# Shaping a nanobody against a DUF3102 protein

The surface this nanobody covers is mostly helical, with adjoining loops, and mixes hydrophobic side chains with polar and charged ones. It belongs to a DUF3102 domain-containing protein from Rhizobium fredii.

Target, possibly a single domain: DKLRKRVGEANTLERRIELGRRLIKIKADLPHGHFGPWVRDTSGWSPATVHNYMRLAKEADLQERAAA

Starting nanobody: QVQLVESGGGLVQAGGSLRLSCAASGRTSDIVIMGWFRQAPGKEREIVGAINILFGRTYYADSVRGRVTISRDYAQNTVYLQMNSLKPEDTAVYYCAATLRPILLTSLQTATDLYWGQGTQVTVSS

Predicted starting complex, target first:
């Protein structure tokens, strides 16, 4: 149970970071003003949740650059 | 450059269940939506349903609503079509499709430039 719980927490964080990276790329590739409506219509998630995932990805990228 | 391979088709008795799989390879990290279509002999290809890979939200055509479920295995780039209470009318070649464009789920049916699998035959006997 402890091992499974720890693996689950790590997988969840890594999945959130990966999703955030995908969202940043999609936003950069969409015409200006199209990202918000698209994510709202296709996800059912709050804007805060979406922005939180993107923030996590940006923080992870900063940590990787600092460690390099 | 996405490749899609369907599996799980076959012969099943009416009232039975079947699960189809679609494994994606290639540029799988760029896929936004995957979906299932079917084409019965002499009929046009029609959407069965779709899933947003990023968020897990699903869409189902009215003709199959309540009898099918689309799910994903995020780690393996695989989506599934679970079909229950199968009828002879469900006999068709089932195709997996994918797009990298961030379109709406309901727009998949009319979208162009989709990636397609080669299809898997489902035959439902009475």
């Amino acid at each position: 149970d402890k091992l499974r719980k720890r693996v689950g927490e790590a997988n969840t964080l890594e999945r959130r970071i990966e999703l955030g990276r995908r969202l940043i790329k999609i936003k950069a590739d969409l015409p200006h003003g199209h990202f918000g409506p698209w994510v709202r219509d296709t996800s059912g998630w709050s804007p805060a949740t979406v922005h939180n995932y993107m923030r996590l990805a940006k923080e992870a990228d900063l940590q990787e650059r600092a460690a390099a | 450059q996405v490749q899609l391979v369907e599996s799980g088709g076959g012969l099943v008795q009416a009232g039975g269940s079947l699960r189809l799989s679609c494994a994606a390879s290639g540029r799988t990290s760029d896929i936004v939506i995957m979906g299932w279509f079917r084409q019965a002999p002499g009929k046009e290809r029609e959407i069965v349903g779709a899933i947003n890979i990023l968020f897990g939200r699903t869409y189902y055509a009215d003709s199959v609503r309540g009898r099918v479920t689309i799910s994903r295995d995020y780690a393996q780039n695989t989506v599934y079509l679970q079909m229950n209470s199968l009828k002879p009318e469900d006999t068709a070649v089932y195709y997996c499709a994918a797009t990298l464009r961030p379109i709406l789920l309901t727009s998949l049916q009319t979208a162009t430039d989709l990636y397609w699998g080669q299809g898997t035959q489902v035959t439902v006997s009475s």

All structures and changes in binding here are predicted, not measured. Replacements are always in the binder, and each design is compared with the baseline, the best design so far.

## D30S

Q: In CDR1, D30 forms a salt bridge with target K25. Does D30S weaken binding?

A: No, predicted binding looks unaffected, and the baseline stays. Serine only grazes target R22, and binder Y74 loses its hydrogen bond to target E18. The salt bridge seems dispensable.

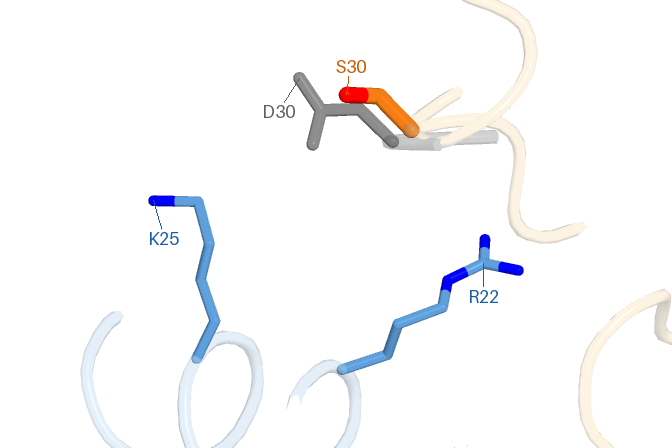
D30S near target R22 and K25, with the old side chain gray, the new one orange and target residues blue. Throughout, dashed lines are the polar contacts of just the one model drawn; the description keeps to bonds found in a majority of the models.

## S29D, N52H, F55V, P102F

Q: S29's backbone hydrogen-bonds to target R22, and N52 brushes target W38 and T42. F55 rests against target L23, W38, V39, S43 and W45, and P102 against target I26, L30 and W38. Imagine making S29D, N52H, F55V and P102F. How would affinity compare?

A: Predicted affinity is lower. No reliable pose emerges, and no single replacement can be blamed.

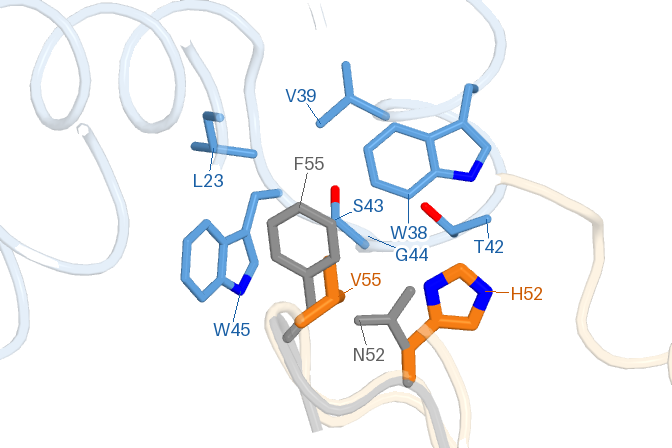
F55V and N52H, overlaid on the baseline pose near target W38, T42 and W45.

## V32Y, T106R

Q: V32 in CDR1 touches target W38, while T106 in CDR3 has no steady partner. Do V32Y and T106R improve affinity?

A: No, modelled affinity is poorer. Either larger side chain might crowd the interface, but the pose is too uncertain to tell.

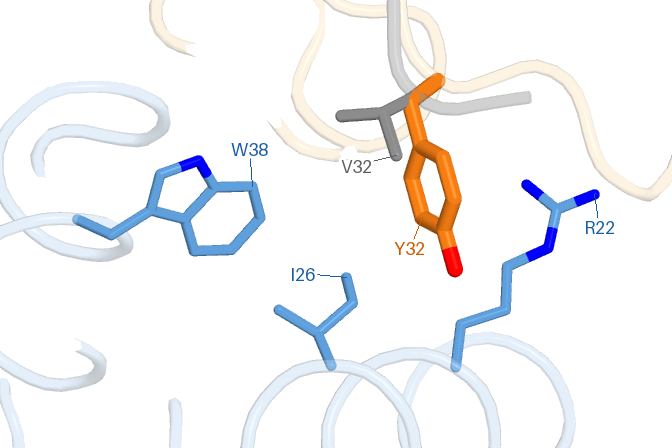
V32Y beside target R22, I26 and W38.

## L54F

Q: L54 in CDR2 lies against target L19 and R22. Does L54F weaken binding?

A: Yes, it is predicted to. The binder cannot be placed confidently, though a rigid ring may fit this helical surface less well than leucine does.

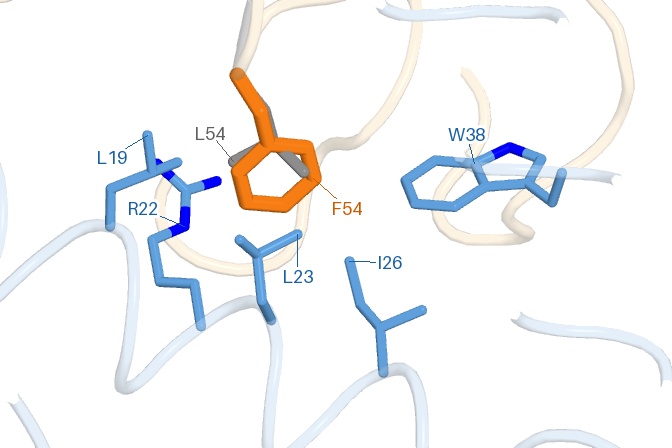
L54F among target L19, R22 and L23.

## D30T, V32K, L54R, L104F

Q: D30 pairs with target K25, V32 touches target W38, L54 meets target L19 and R22, and L104 meets target D41. How would a version with D30T, V32K, L54R and L104F compare?

A: Its computed affinity is lower, and its pose unresolved. New positive charges may sit poorly near target W38 and R22, although neither is tested alone.

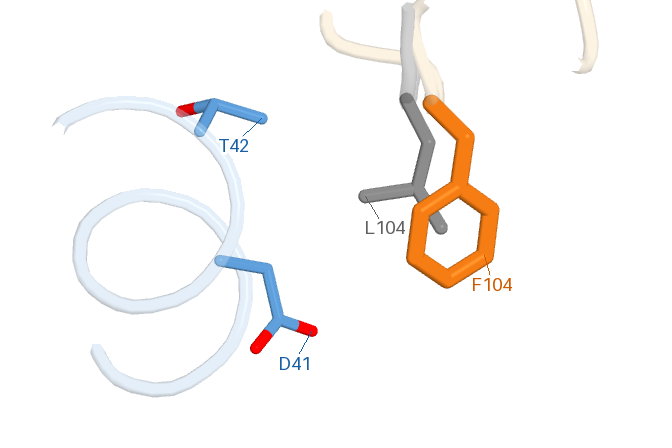
L104F, overlaid on the baseline pose near target D41 and T42.

## F55S

Q: F55 in CDR2 spreads its ring across target L23, W38, V39, S43 and W45. Does F55S give better affinity?

A: Yes, predicted affinity is better, and this becomes the baseline. Serine touches target S43 and W45 and hydrogen-bonds to the S43 backbone. Binder N52 gains hydrogen bonds to target T42 and binder L54 reaches target W45, while binder L104 leaves target D41. A small polar residue probably lets CDR2 settle against the target backbone, outweighing the lost packing.

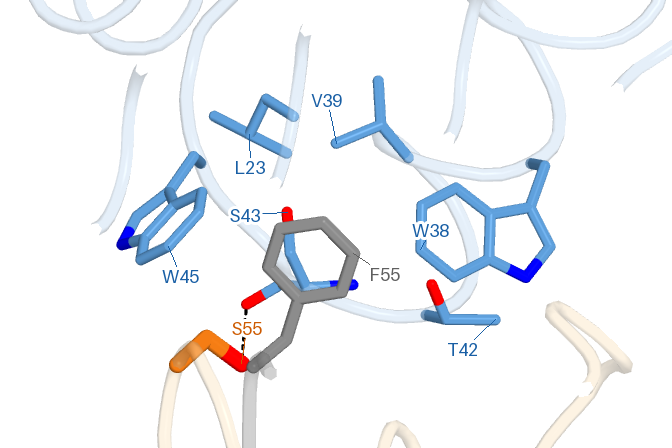
F55S with target W38, T42, S43 and W45.

## N52I, S55F

Q: N52 now hydrogen-bonds to target T42, and S55 to the backbone of target S43. Do N52I and S55F weaken binding?

A: Yes, modelled binding weakens. Phenylalanine regains broad packing and isoleucine still touches target T42, but those hydrogen bonds disappear, and binder R72 sits near the like charge of target R15. This suggests that hydrophobic bulk is a poor substitute for polar contacts here.

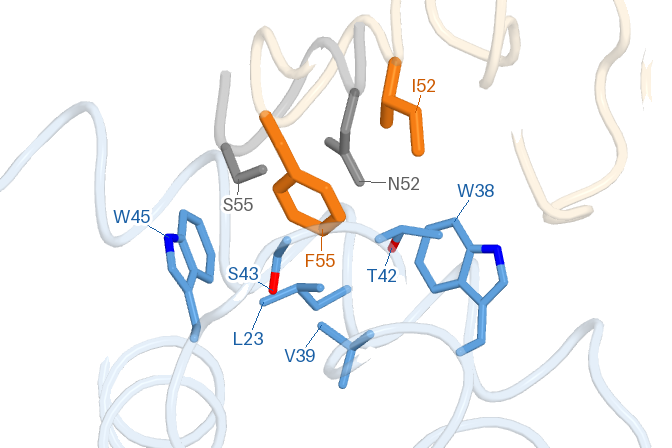
S55F and N52I near target W38, T42, S43 and W45.

## L104F, T106S

Q: In CDR3, L104 leans on target T42, and T106 makes no lasting contact. Imagine adding L104F and T106S. How would affinity compare?

A: It is predicted to be higher, and both carry forward. F104 packs against target W38 and D41, while S106 stays unengaged. Binder L105 gains a backbone hydrogen bond to target D41, and binder S55 switches its bond from target S43 to T42. Aromatic packing is a plausible cause, but the replacements are not separated.

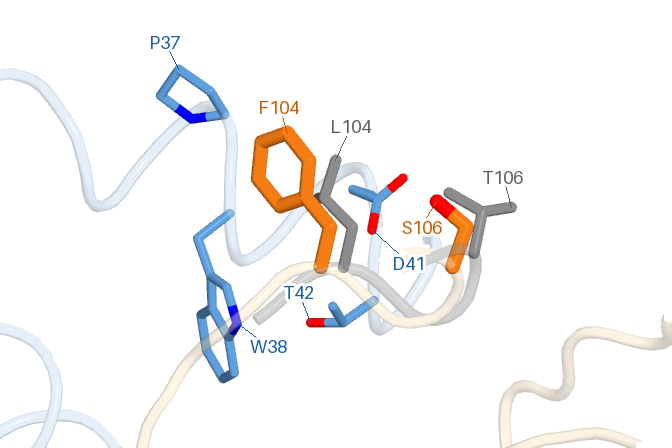
L104F and T106S with target P37, W38, D41 and T42.

## I103L

Q: I103 in CDR3 hydrogen-bonds through its backbone to target W38. Does I103L improve affinity?

A: No, computed affinity is about equal, so the baseline stands. Leucine keeps that bond, as expected of a backbone contact, though binder L105 loses its bond to target D41.

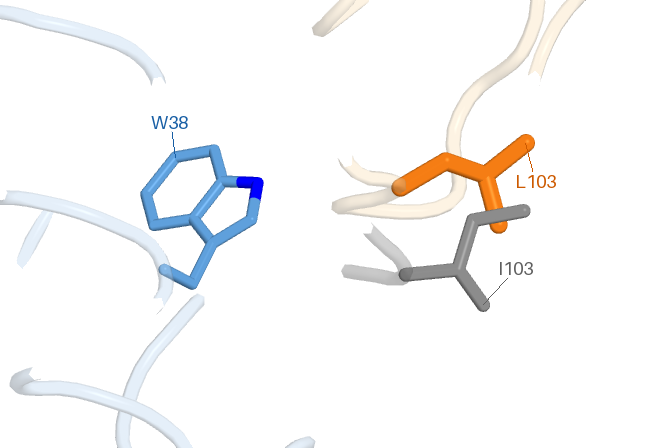
I103L beside target W38.

## T28V, S55W, P102R, L105Y

Q: T28 has no steady contact, and S55 meets target T42, S43 and W45. P102 covers target I26, L30 and W38, and L105 meets target D41 and T42. Do T28V, S55W, P102R and L105Y weaken binding?

A: Yes, predicted binding is far weaker, with no dependable pose. Bulk at binder position 55 and charge at 102 are both suspects.

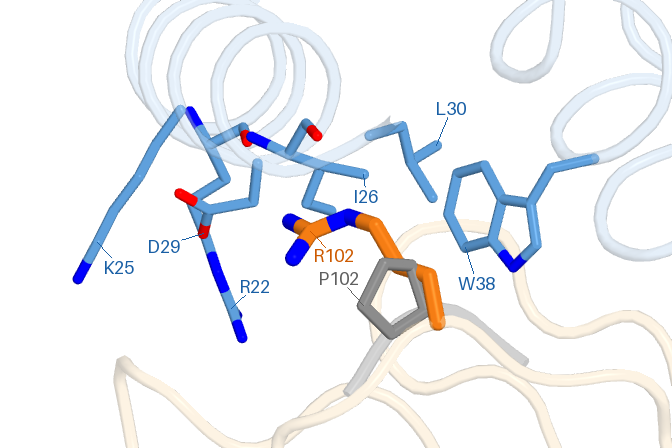
P102R, overlaid on the baseline pose near target I26, L30 and W38.

## I31W, P102F

Q: I31's backbone bonds to target R22, while P102 nestles among target I26, L30 and W38. How would a version with I31W and P102F compare?

A: Its expected affinity is far lower. Its placement is uncertain, but either large ring might keep the neighbouring backbone from reaching the target.

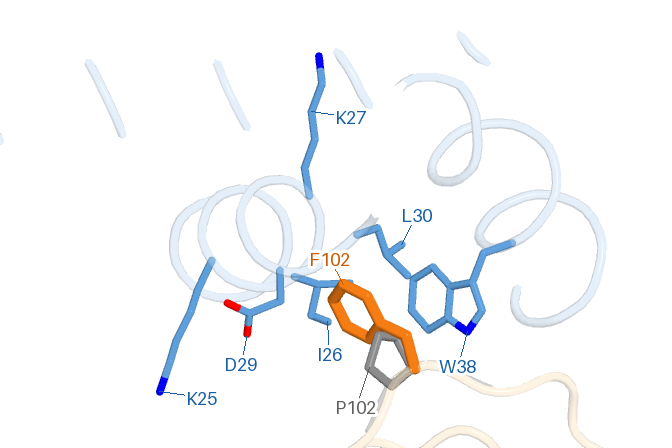
P102F, overlaid on the baseline pose near target I26, L30 and W38.

## N52E, I53V, F104T, L105I

Q: N52 bonds to target T42, I53 skims target R22, F104 covers target W38 and D41, and L105 meets target D41 and T42. Do N52E, I53V, F104T and L105I improve affinity?

A: No, modelled affinity is far poorer, and no convincing pose appears. Losing the ring or bringing an acid near target D41 could contribute.

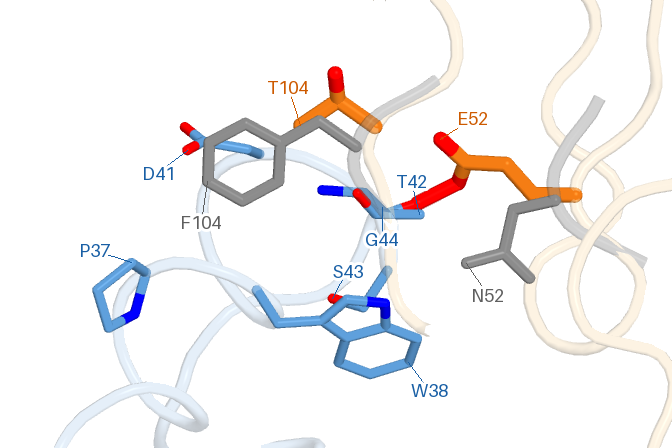
F104T and N52E with target W38, D41 and T42.

## T28N, L54A, P102R, I103G

Q: T28 lacks a steady partner, and L54 touches target L19 and R22. P102 and I103 both bond to target W38 through their backbones. Do T28N, L54A, P102R and I103G weaken binding?

A: Yes, greatly, by prediction. With no trustworthy pose, reduced packing and a floppier CDR3 remain guesses.

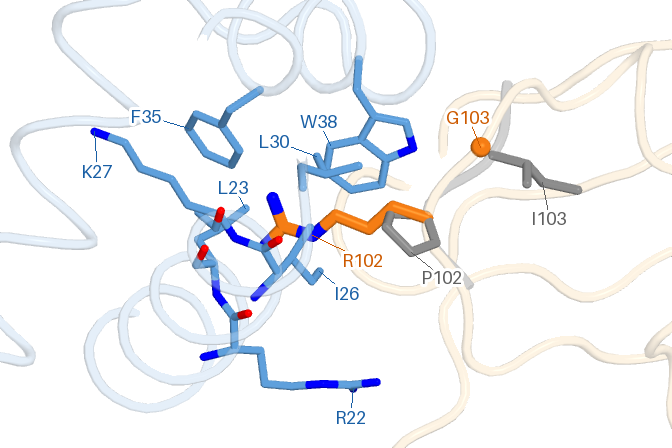
P102R and I103G, overlaid on the baseline pose near target I26, L30 and W38.

## N52H, I53W, R57L, P102L

Q: N52 bonds to target T42, I53 grazes target R22, R57 bonds to the backbone of target D41, and P102 sits on target I26, L30 and W38. Imagine N52H, I53W, R57L and P102L together. How would affinity compare?

A: Computed affinity is far lower. Leucine cannot make arginine's side-chain hydrogen bonds, but the unsettled pose leaves the cause open.

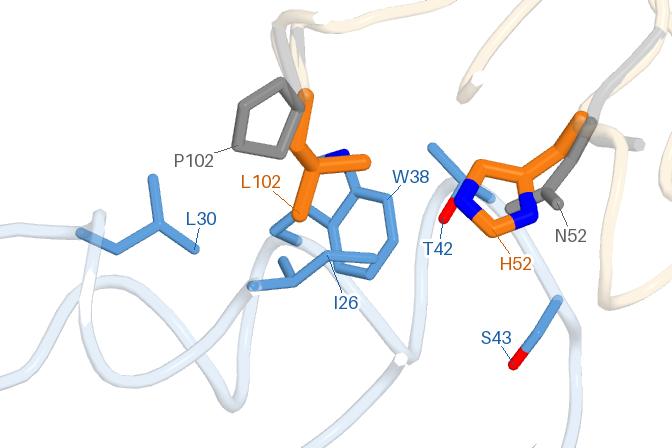
P102L and N52H, overlaid on the baseline pose near target I26, W38 and T42.

## D30W, N52T, R57K, I103L

Q: D30 now only brushes target R22 and K25. N52 bonds to target T42, R57 to target D41, and I103 to target W38. Do D30W, N52T, R57K and I103L improve affinity?

A: Yes, predicted affinity improves, and all four join the baseline. The pose shifts, and W30 lies against target R22. T52 bonds to the backbone of target T42, K57 to that of target R40 and D41, and L103 keeps its bond. Binder I33 reaches target T42 as binder V32 leaves target W38. Tryptophan against arginine, or a closer CDR2 fit, may help, but none earns individual credit.

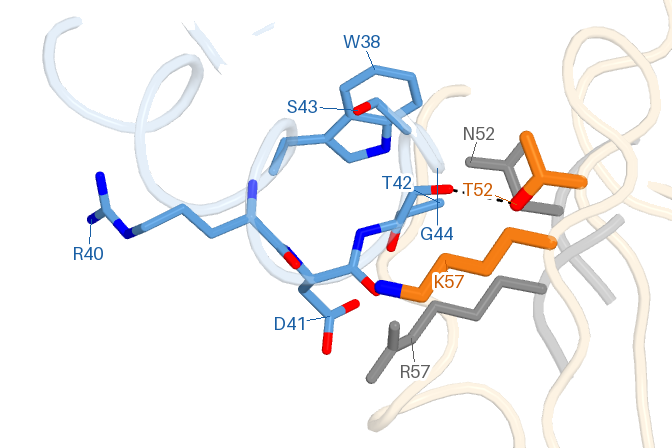
R57K and N52T with target R40, D41, T42 and G44.

## S106P

Q: In this baseline, S106 hydrogen-bonds to target D41 through both backbone and side chain. Does S106P weaken binding?

A: Yes, modelled binding falls sharply. Proline makes no steady contact, binder L105 loses its bond to target D41, and binder K57 its bond to target R40. Proline has neither a backbone NH nor a hydroxyl to offer the aspartate, which likely explains the loss.

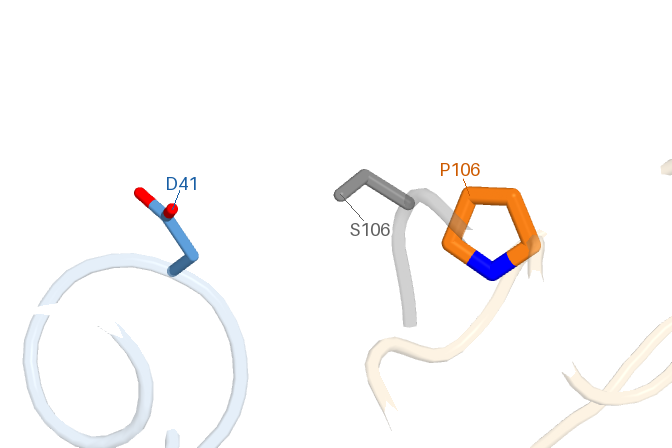
S106P beside target D41.

## T28I, S29I, F104Y, L105T

Q: T28 makes no lasting contact, and S29's backbone bonds to target R22. F104 covers target P37, W38 and D41, and L105's backbone bonds to target D41 and T42. How would a version with T28I, S29I, F104Y and L105T compare?

A: Its predicted affinity is far lower. The pose is too doubtful for contacts to explain why.

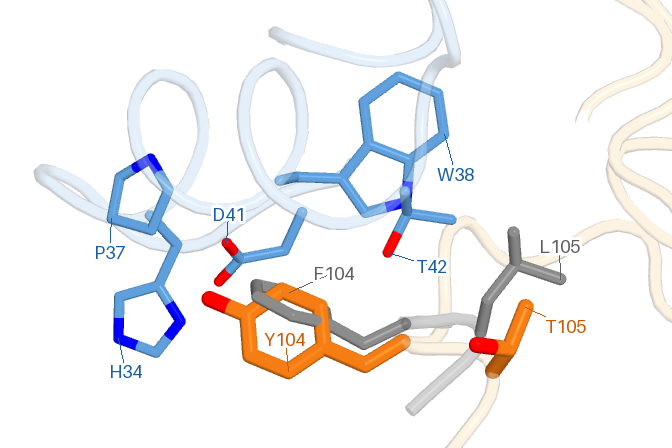
F104Y and L105T near target P37, W38, D41 and T42.

## What this target wants

The best design carries D30W, N52T, F55S, R57K, I103L, L104F and T106S. It is predicted to bind far better than the start, with moderate confidence in its interface.

Final nanobody: QVQLVESGGGLVQAGGSLRLSCAASGRTSWIVIMGWFRQAPGKEREIVGAITILSGKTYYADSVRGRVTISRDYAQNTVYLQMNSLKPEDTAVYYCAATLRPLFLSSLQTATDLYWGQGTQVTVSS

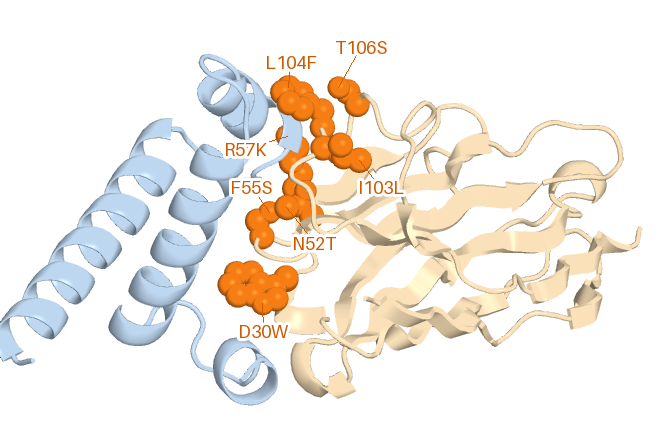
The final complex, with the target pale blue, the binder pale orange and side chains that differ from the start as orange spheres.

The predictions favor a CDR3 that combines packing with hydrogen bonds. Compact P102 covers target I26, L30 and W38, aromatic F104 lies against target P37 and W38, and L105's backbone and the small, polar S106 engage target D41.

In CDR2, they favor small polar residues at 52 and 55 and a long hydrogen-bond donor at 57, following the target backbone from R40 to S43. Leucine suits binder position 54, beside target L19 and R22. CDR1 holds target R22 through the backbones of S29 and I31 and the ring of W30, with no apparent need for a salt bridge to target K25.

Single replacements argue against phenylalanine at binder positions 54 and 55, and strongly against proline at 106. Every design that replaces P102 is also predicted to bind less well, although other replacements always accompany that change.